The target was a phage-related protein from Pseudomonadota, possibly a single domain of it: MNGAKPVMFRGSSLQDLRGFPQPAKNEAGYQLHQIQHGQEADDWKPMATVGPGVNEIRIHDANGAFRVMYVAKFSDVIYVLHCFQKKSQRTSQRDLHLAQTRYKDLLKDLRL

The starting binder was a 120-residue nanobody: EVQLVESGGGLVQPGGSLTLSCAASGSTDRDDPEAWYRQAPGKKRELVAEIKDSKKEKYMDSVKGRFTISRDNAKNSVYLQMNSLRAEDTAVYYCAATFRFGGLPIIAHWGQGTLVTVSS

Predicted structure:
């Protein structure tokens, strides 16, 4: 039996997650706990536009729609790239670009 | 990068005591070790004890009253004092750095583990 996959937060993503309204923050924690222990998130989709293997956890809350983008394909680690509130039906270019930059920086740090 | 290094494991007789230590190197404010887990052969890794904010201690039911978790912030270290050891406490003990978002811990780092064997 293996231990849970560690979760590491890139850039400001931990601070951003901690800024979610409490119910959305609690839900994000539950979903990350599920993923960390080998389960699927309840509501997720691939985000290939950010990079290969990137997924997005989708959280619906009374205060809005929240997203957690992560990648877990490179090692036994879950890397959270970006946590944000979705302000429109499309993910903003700012949020996409930030996640893409952090994905690229992650590849450099992993020497890939 | 944070590294967690456990020490203090070994062979001990039932009823005996051990103190486990976990030192973090290169740690950040929120990546400090806060929990001990254990894994016996053929079993899932389970939470043994947790200390949050250097004050709030939680224990699994089977170790309450026998184990004490503590933290030394100056040394960036967490300790597990294990008393009245039993054969069922035999396991590899891991320290972990965790975050919480609600009631569930999120593991940030595992240590390498230290073996505790309780045998007559």
């Amino acid at each position: 039996m293996n231990g849970a996959k560690p979760v590491m937060f890139r850039g400001s993503s931990l601070q951003d997650l901690r800024g979610f309204p409490q119910p959305a923050k609690n839900e994000a924690g539950y979903q990350l706990h599920q993923i960390q222990h080998g389960q699927e998130a309840d509501d997720w989709k691939p985000m290939a536009t950010v990079g290969p293997g990137v997924n997005e956890i989708r959280i619906h809350d009374a205060n809005g729609a929240f997203r957690v983008m992560y990648v877990a394909k490179f090692s036994d680690v879950i890397y959270v790239l970006h946590c944000f509130q979705k302000k429109s039906q499309r993910t903003s270019q700012r949020d996409l670009h930030l996640a893409q930059t952090r994905y690229k920086d992650l590849l450099k740090d992993l020497r890939l | 990068e944070v590294q967690l290094v456990e020490s203090g494991g070994g062979l001990v007789q039932p009823g005996g005591s051990l103190t486990l230590s976990c030192a973090a190197s290169g740690s950040t404010d929120r990546d400090d070790p806060e929990a001990w887990y254990r894994q016996a052969p053929g079993k899932k890794r389970e939470l043994v004890a947790e200390i949050k904010d250097s004050k709030k201690e939680k224990y699994m039911d089977s170790v309450k009253g026998r184990f004490t978790i503590s933290r030394d912030n100056a040394k960036n270290s967490v300790y597990l004092q294990m008393n009245s050891l039993r054969a069922e406490d035999t396991a590899v003990y891991y320290c972990a750095a965790t975050f919480r978002f609600g009631g569930l811990p999120i593991i940030a780092h595992w240590g390498q583990g230290t073996l505790v064997t309780v045998s007559s």

The site comprised the target's N-terminal loop (Met1 to Pro6), a strand (Val7 to Phe9) and helical residues between Leu14 and Gln36. The nanobody met it mainly through CDR3, with framework residues Arg45 and Trp110 against the N-terminal loop. Numbering runs sequentially along each chain and follows no antibody scheme. All structures and outcomes described here were predicted by computation, and none was measured. Each design was made from, and compared with, the best one so far, termed the incumbent.

## Design 1: position 102

Aspartate in place of Gly102, in CDR3, was strongly disfavored by the calculation. The glycine had only grazed target Asn26, and the variant could not be placed reliably on the target. The loop may have needed glycine's flexibility or lacked room for a charged side chain.

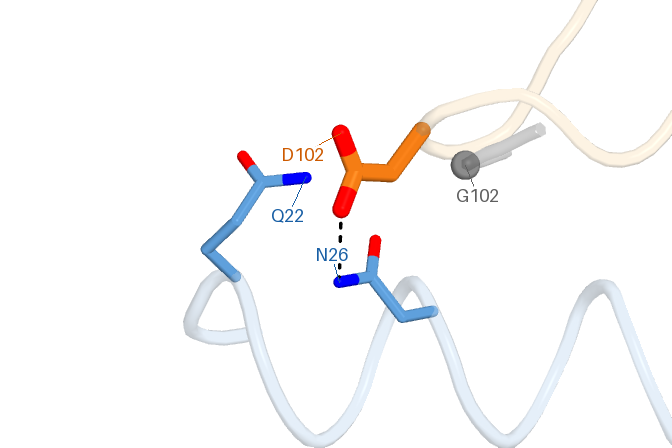
Aspartate (orange) in place of Gly102 (gray), with target Gln22 and Asn26 in blue. The close-ups each come from a single predicted structure, whose polar contacts are dashed; the text counts only contacts that most of the models share.

## Design 2: position 101

With tyrosine in place of Phe101, predicted affinity decreased sharply. The phenylalanine had nestled among target Phe9, Leu14, Leu17, Lys25 and Gly29, whereas the variant had no dependable binding mode. Tyrosine adds only a hydroxyl, which was probably costly to bury in this largely nonpolar pocket.

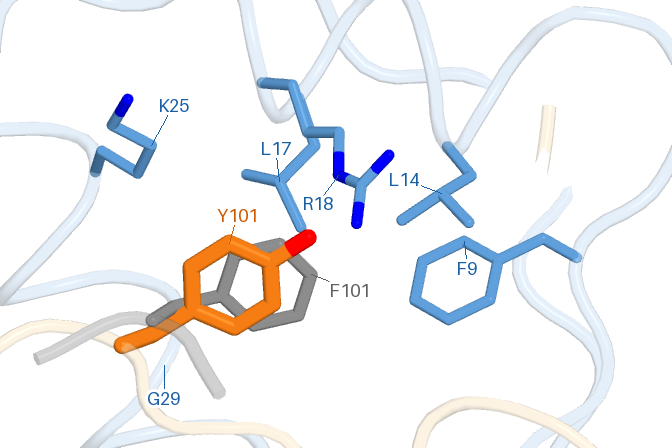
Tyrosine in place of Phe101, with target Phe9, Leu14, Leu17, Lys25 and Gly29.

## Design 3: position 99

Alanine in place of Phe99 was predicted to destabilize the complex severely. The ring had covered target Phe9 and Leu14, and without it no credible complex emerged. A methyl group was presumably too small to shield that hydrophobic patch.

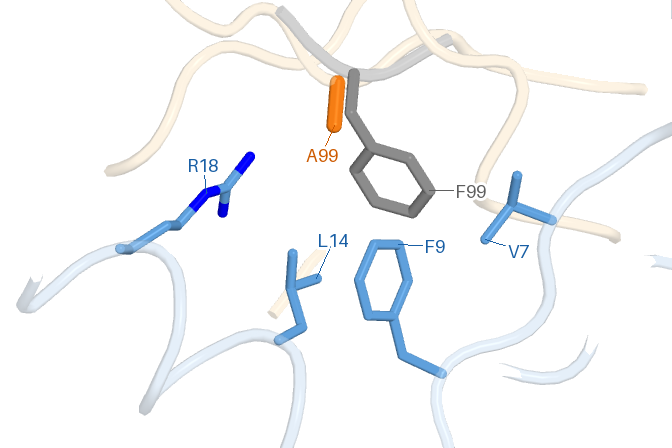
Alanine in place of Phe99, with target Val7, Phe9, Leu14 and Arg18.

## Design 4: positions 101, 107 and 108

Threonine in place of Phe101, serine in place of Ile107 and glutamine in place of Ala108 made the modelled interaction much weaker. Ile107 had rested against target Gln36, its backbone hydrogen-bonded to that residue and to the backbone of Val7. Ala108 had skimmed target Pro6, Val7 and Met8. The variant's placement was uncertain, and although the loss of hydrophobic bulk was a plausible cause, no swap was isolated.

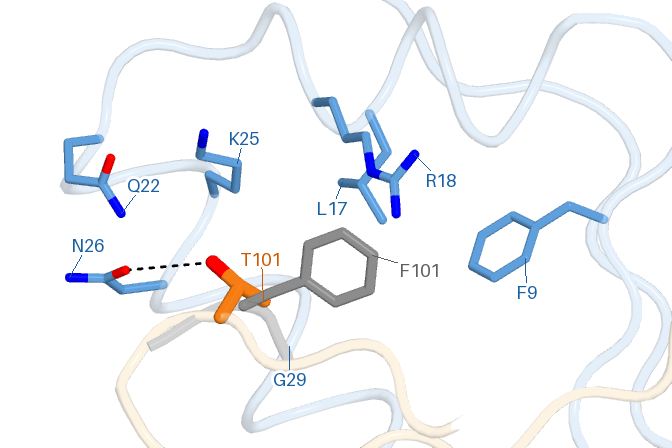
Threonine in place of Phe101, with target Phe9, Leu17, Lys25 and Gly29.

## Design 5: position 99

Leucine in place of Phe99 was computed to be favorable, and this design became the incumbent. Leucine lay against target Phe9 and Leu14 as the ring had, while binder Arg45 gained a contact with target Met1. The patch apparently needed a sizeable nonpolar partner, aromatic or not, though the contacts did not clearly explain leucine's advantage.

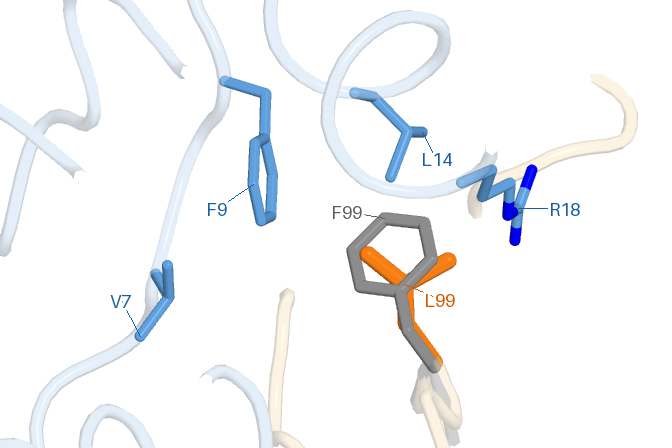
Leucine in place of Phe99, with target Val7, Phe9, Leu14 and Arg18.

## Design 6: positions 55, 101 and 108

Glycine in place of Lys55, isoleucine in place of Phe101 and glutamate in place of Ala108 were together computed to be unfavorable. Position 55, in CDR2, had no persistent target contact in either form. Ile101 still reached target Phe9, Leu17 and Gly29, but lost the incumbent's contacts with Leu14, Arg18 and Lys25 and its backbone hydrogen bond to Asn26. The nanobody shifted: its Glu108 met target Phe9 and its His109 met Met8, while its Arg45 and Trp110 left target Gly3, and Trp110 lost its hydrogen bond to target Ala4. The gains seemingly failed to offset the losses.

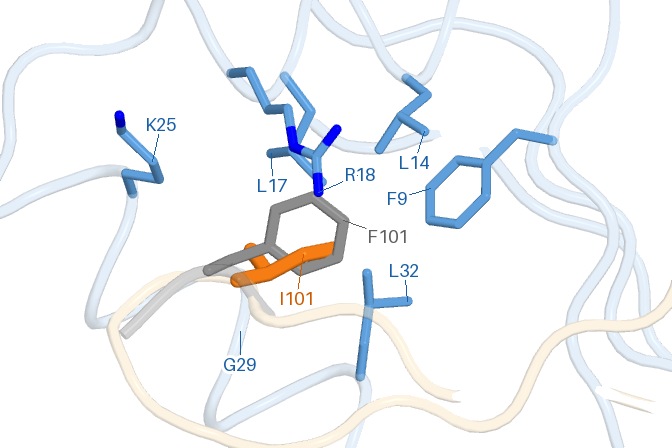
Isoleucine in place of Phe101, with target Phe9, Leu14, Leu17, Arg18, Lys25 and Gly29.

## Design 7: positions 58, 101 and 102

With glutamate in place of Lys58 and threonine in place of both Phe101 and Gly102, predicted affinity decreased steeply. No trustworthy arrangement was found. Since Lys58, in CDR2, had made no lasting target contact, the likelier causes were removal of the ring from its pocket and of the glycine beside target Asn26.

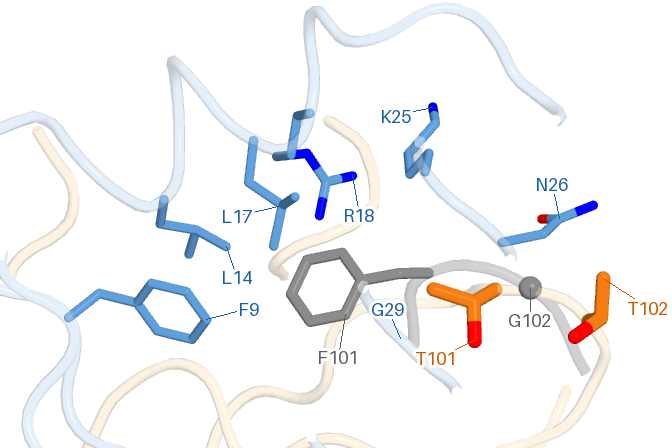
Threonine in place of Phe101 and Gly102, with target Phe9, Leu17, Lys25, Asn26 and Gly29.

## Design 8: position 106

Alanine in place of Ile106 was heavily disfavored by the calculation. Isoleucine had bridged the target's strand and helix, touching Val7, Leu32 and His33. The variant could not be positioned with confidence, perhaps because alanine left that groove unfilled.

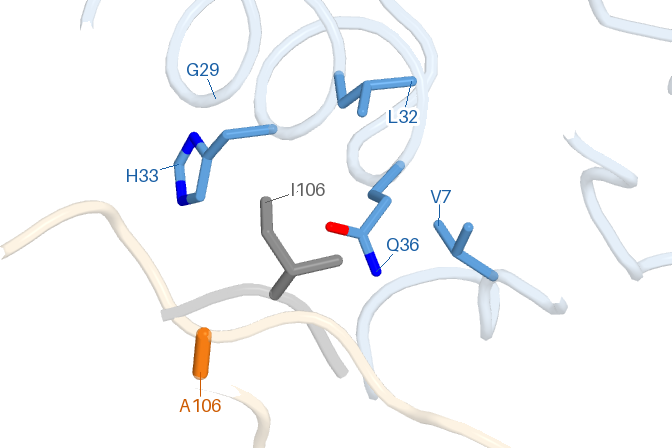
Alanine in place of Ile106, with target Val7, Leu32 and His33.

## Design 9: positions 101, 106 and 108

Glutamine in place of Phe101, lysine in place of Ile106 and valine in place of Ala108 were predicted to destabilize the complex greatly. The new contacts could not be assigned. Polar or charged groups probably suited neither the pocket at target Leu17 nor the groove at Val7 and Leu32, while valine's contribution remained unknown.

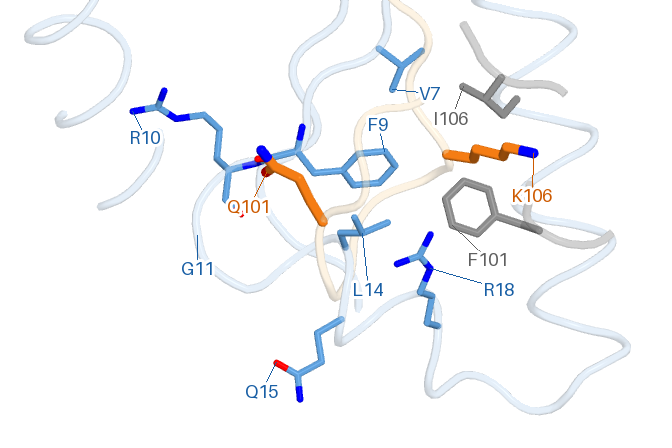
Glutamine in place of Phe101 and lysine in place of Ile106, overlaid on the incumbent's pose, with target Val7, Phe9, Leu14 and Arg18.

## Design 10: positions 101, 104 and 107

With isoleucine in place of Phe101, phenylalanine in place of Leu104 and serine in place of Ile107, the modelled interaction became far weaker. Ile101 reached only target Leu17 and Gly29. Phe104 kept leucine's contacts with target Tyr30 and His33 and added Gly29. Ser107 merely brushed target Val7, losing the packing against Gln36 and the hydrogen bonds to both. Those bonds came from the binder's backbone, so their loss probably reflected the accompanying shift of the nanobody, in which Arg45 and Trp110 also lost contacts with the target's N-terminal loop.

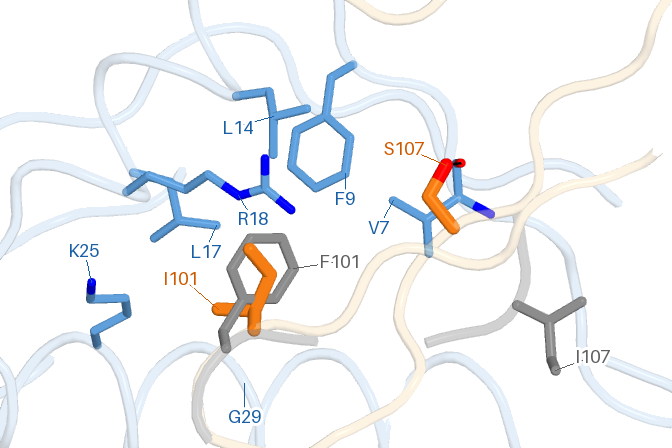
Isoleucine in place of Phe101 and serine in place of Ile107, with target Val7, Phe9, Leu17 and Gly29.

## Design 11: positions 34, 105 and 106

Methionine in place of Glu34, asparagine in place of Pro105 and glycine in place of Ile106 were computed to be highly unfavorable. The binding geometry was left unresolved. Glu34, in CDR1, had held no regular target contact, and Pro105 had only skirted target His33 and Gln36. Emptying the groove at position 106, as in design 8, could have been enough.

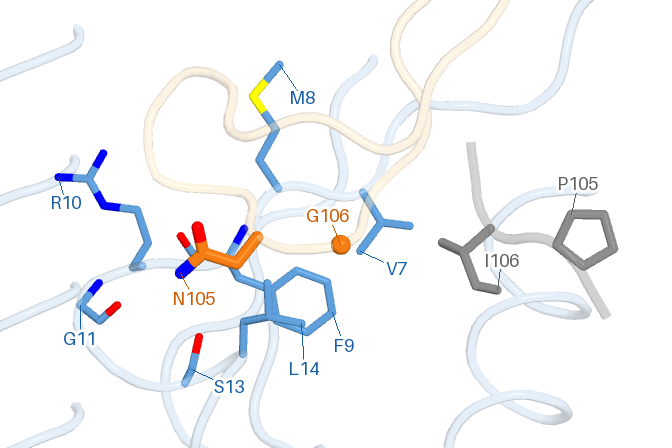
Glycine in place of Ile106 and asparagine in place of Pro105, overlaid on the incumbent's pose, with target Val7, Met8, Phe9 and Leu14.

## Design 12: position 106

Tyrosine in place of Ile106 greatly decreased predicted affinity. Isoleucine's fit against target Val7, Leu32 and His33 gave way to an ill-defined complex. Taken with the alanine result, this suggested a groove suited to a medium-sized aliphatic side chain.

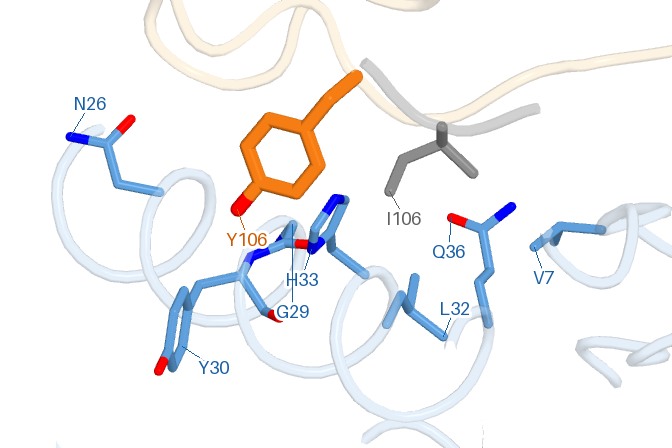
Tyrosine in place of Ile106, with target Val7, Leu32, His33 and Gln36.

## Design 13: positions 30, 99 and 107

Methionine in place of Arg30, phenylalanine in place of Leu99 and valine in place of Ile107 were strongly disfavored by the calculation. In CDR1, Arg30 had leaned on target Leu14, which methionine scarcely reached. Phe99 and Val107 kept their predecessors' contacts, hydrogen bonds included. These modest changes did not explain so large a loss.

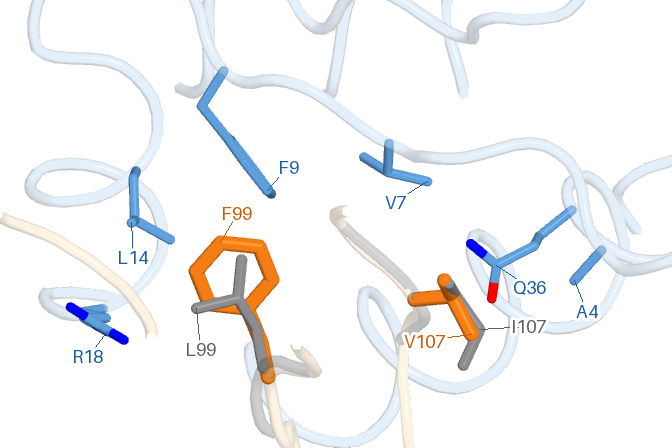
Valine in place of Ile107 and phenylalanine in place of Leu99, with target Val7, Phe9, Leu14 and Gln36.

## Design 14: positions 30, 102 and 108

Lysine in place of Arg30, arginine in place of Gly102 and glycine in place of Ala108 left the modelled interaction much weaker. Arg30 had contacted target Leu14, while the other two lay lightly against target Asn26 and Pro6 to Met8, respectively. No convincing orientation emerged. A need for glycine at 102 would fit, but the other swaps could also have contributed.

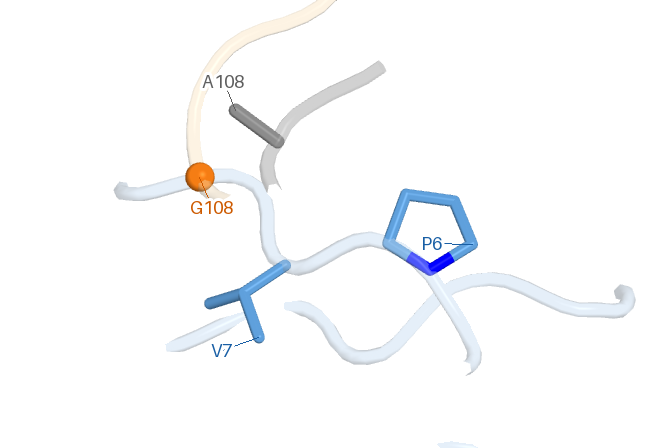
Glycine in place of Ala108, with target Pro6 and Val7.

## Design 15: positions 99, 105 and 109

With phenylalanine in place of Leu99, leucine in place of Pro105 and valine in place of His109, predicted affinity increased, and all three swaps passed into a new incumbent. Phe99 still covered target Phe9 and Leu14, Leu105 stayed at the fringe of target His33 and Gln36, and Val109 gave up histidine's faint contact with target Pro6 and Met8.

Elsewhere, binder Asp32 gained a salt bridge to target Arg18, and the Gly102 backbone a hydrogen bond to target Asn26. Arg45 lost contact with target Met1, and Phe101 with target Phe9 and Leu14. Removing proline may have let CDR3 settle differently, but no single swap could be credited.

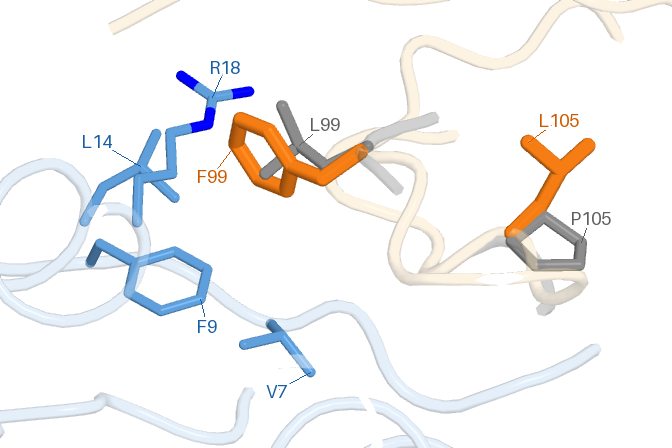
Phenylalanine in place of Leu99 and leucine in place of Pro105, with target Val7, Phe9, Leu14 and Arg18.

## Design 16: positions 32, 105 and 108

Tryptophan in place of both Asp32 and Ala108, with histidine in place of Leu105, was predicted to destabilize the complex severely. The variant had no reliable placement. It lacked the CDR1 carboxylate that had paired with target Arg18, and Trp108 may have crowded the target strand that alanine only brushed. The effect of histidine near target His33 and Gln36 could not be separated out.

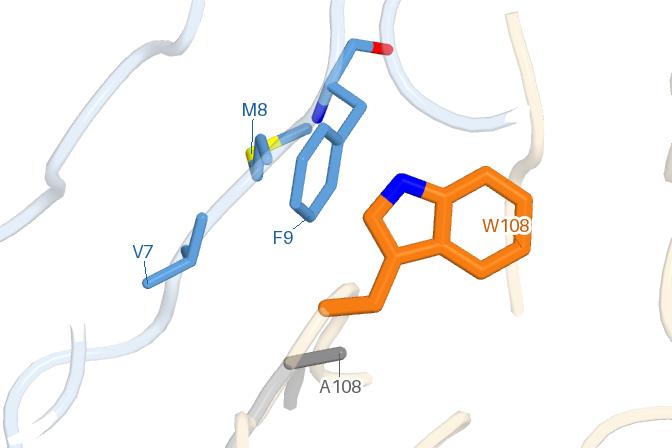
Tryptophan in place of Ala108, with target Val7, Met8 and Phe9.

## What the predictions favored

The best design overall was design 15: EVQLVESGGGLVQPGGSLTLSCAASGSTDRDDPEAWYRQAPGKKRELVAEIKDSKKEKYMDSVKGRFTISRDNAKNSVYLQMNSLRAEDTAVYYCAATFRFGGLLIIAVWGQGTLVTVSS

Its predicted affinity was far higher than that of the starting nanobody. Because position 99 had returned to phenylalanine, the two differed only by leucine in place of Pro105 and valine in place of His109, swaps never tested apart.

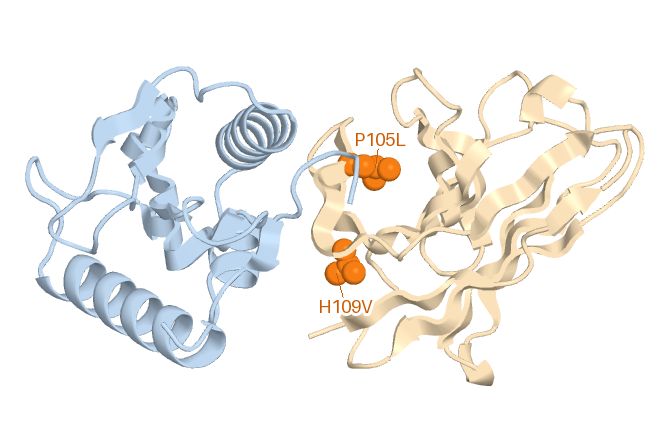
The final complex, with the target pale blue, the binder pale orange and the changed side chains, Leu105 and Val109, as orange spheres.

The predictions favored a hydrophobic CDR3 spanning the target's strand and helices. This meant phenylalanine or leucine at 99 over target Phe9 and Leu14, phenylalanine at 101 against target Leu17, Lys25 and Gly29, and isoleucine at 106 between target Val7, Leu32 and His33. The best design also kept Gly102 and Ala108, Leu104 on target Tyr30 and His33, and Ile107 with its backbone bonded to target Val7 and Gln36. Around this core, Asp32 paired with target Arg18, and Arg45 and Trp110 held the target's N-terminal loop. Of these supporting positions, only 102 was varied alone.

The calculation disfavored alanine at 99, a tiny or bulky side chain at 106, and every design that replaced Phe101 or Gly102, even when the change was a single hydroxyl. Designs altering Arg30, Ile107 or Ala108 were also disfavored, though always with other swaps present. The net predicted gain came from nonpolar residues at 105 and 109, at the margin of the interface, with the core side chains preserved.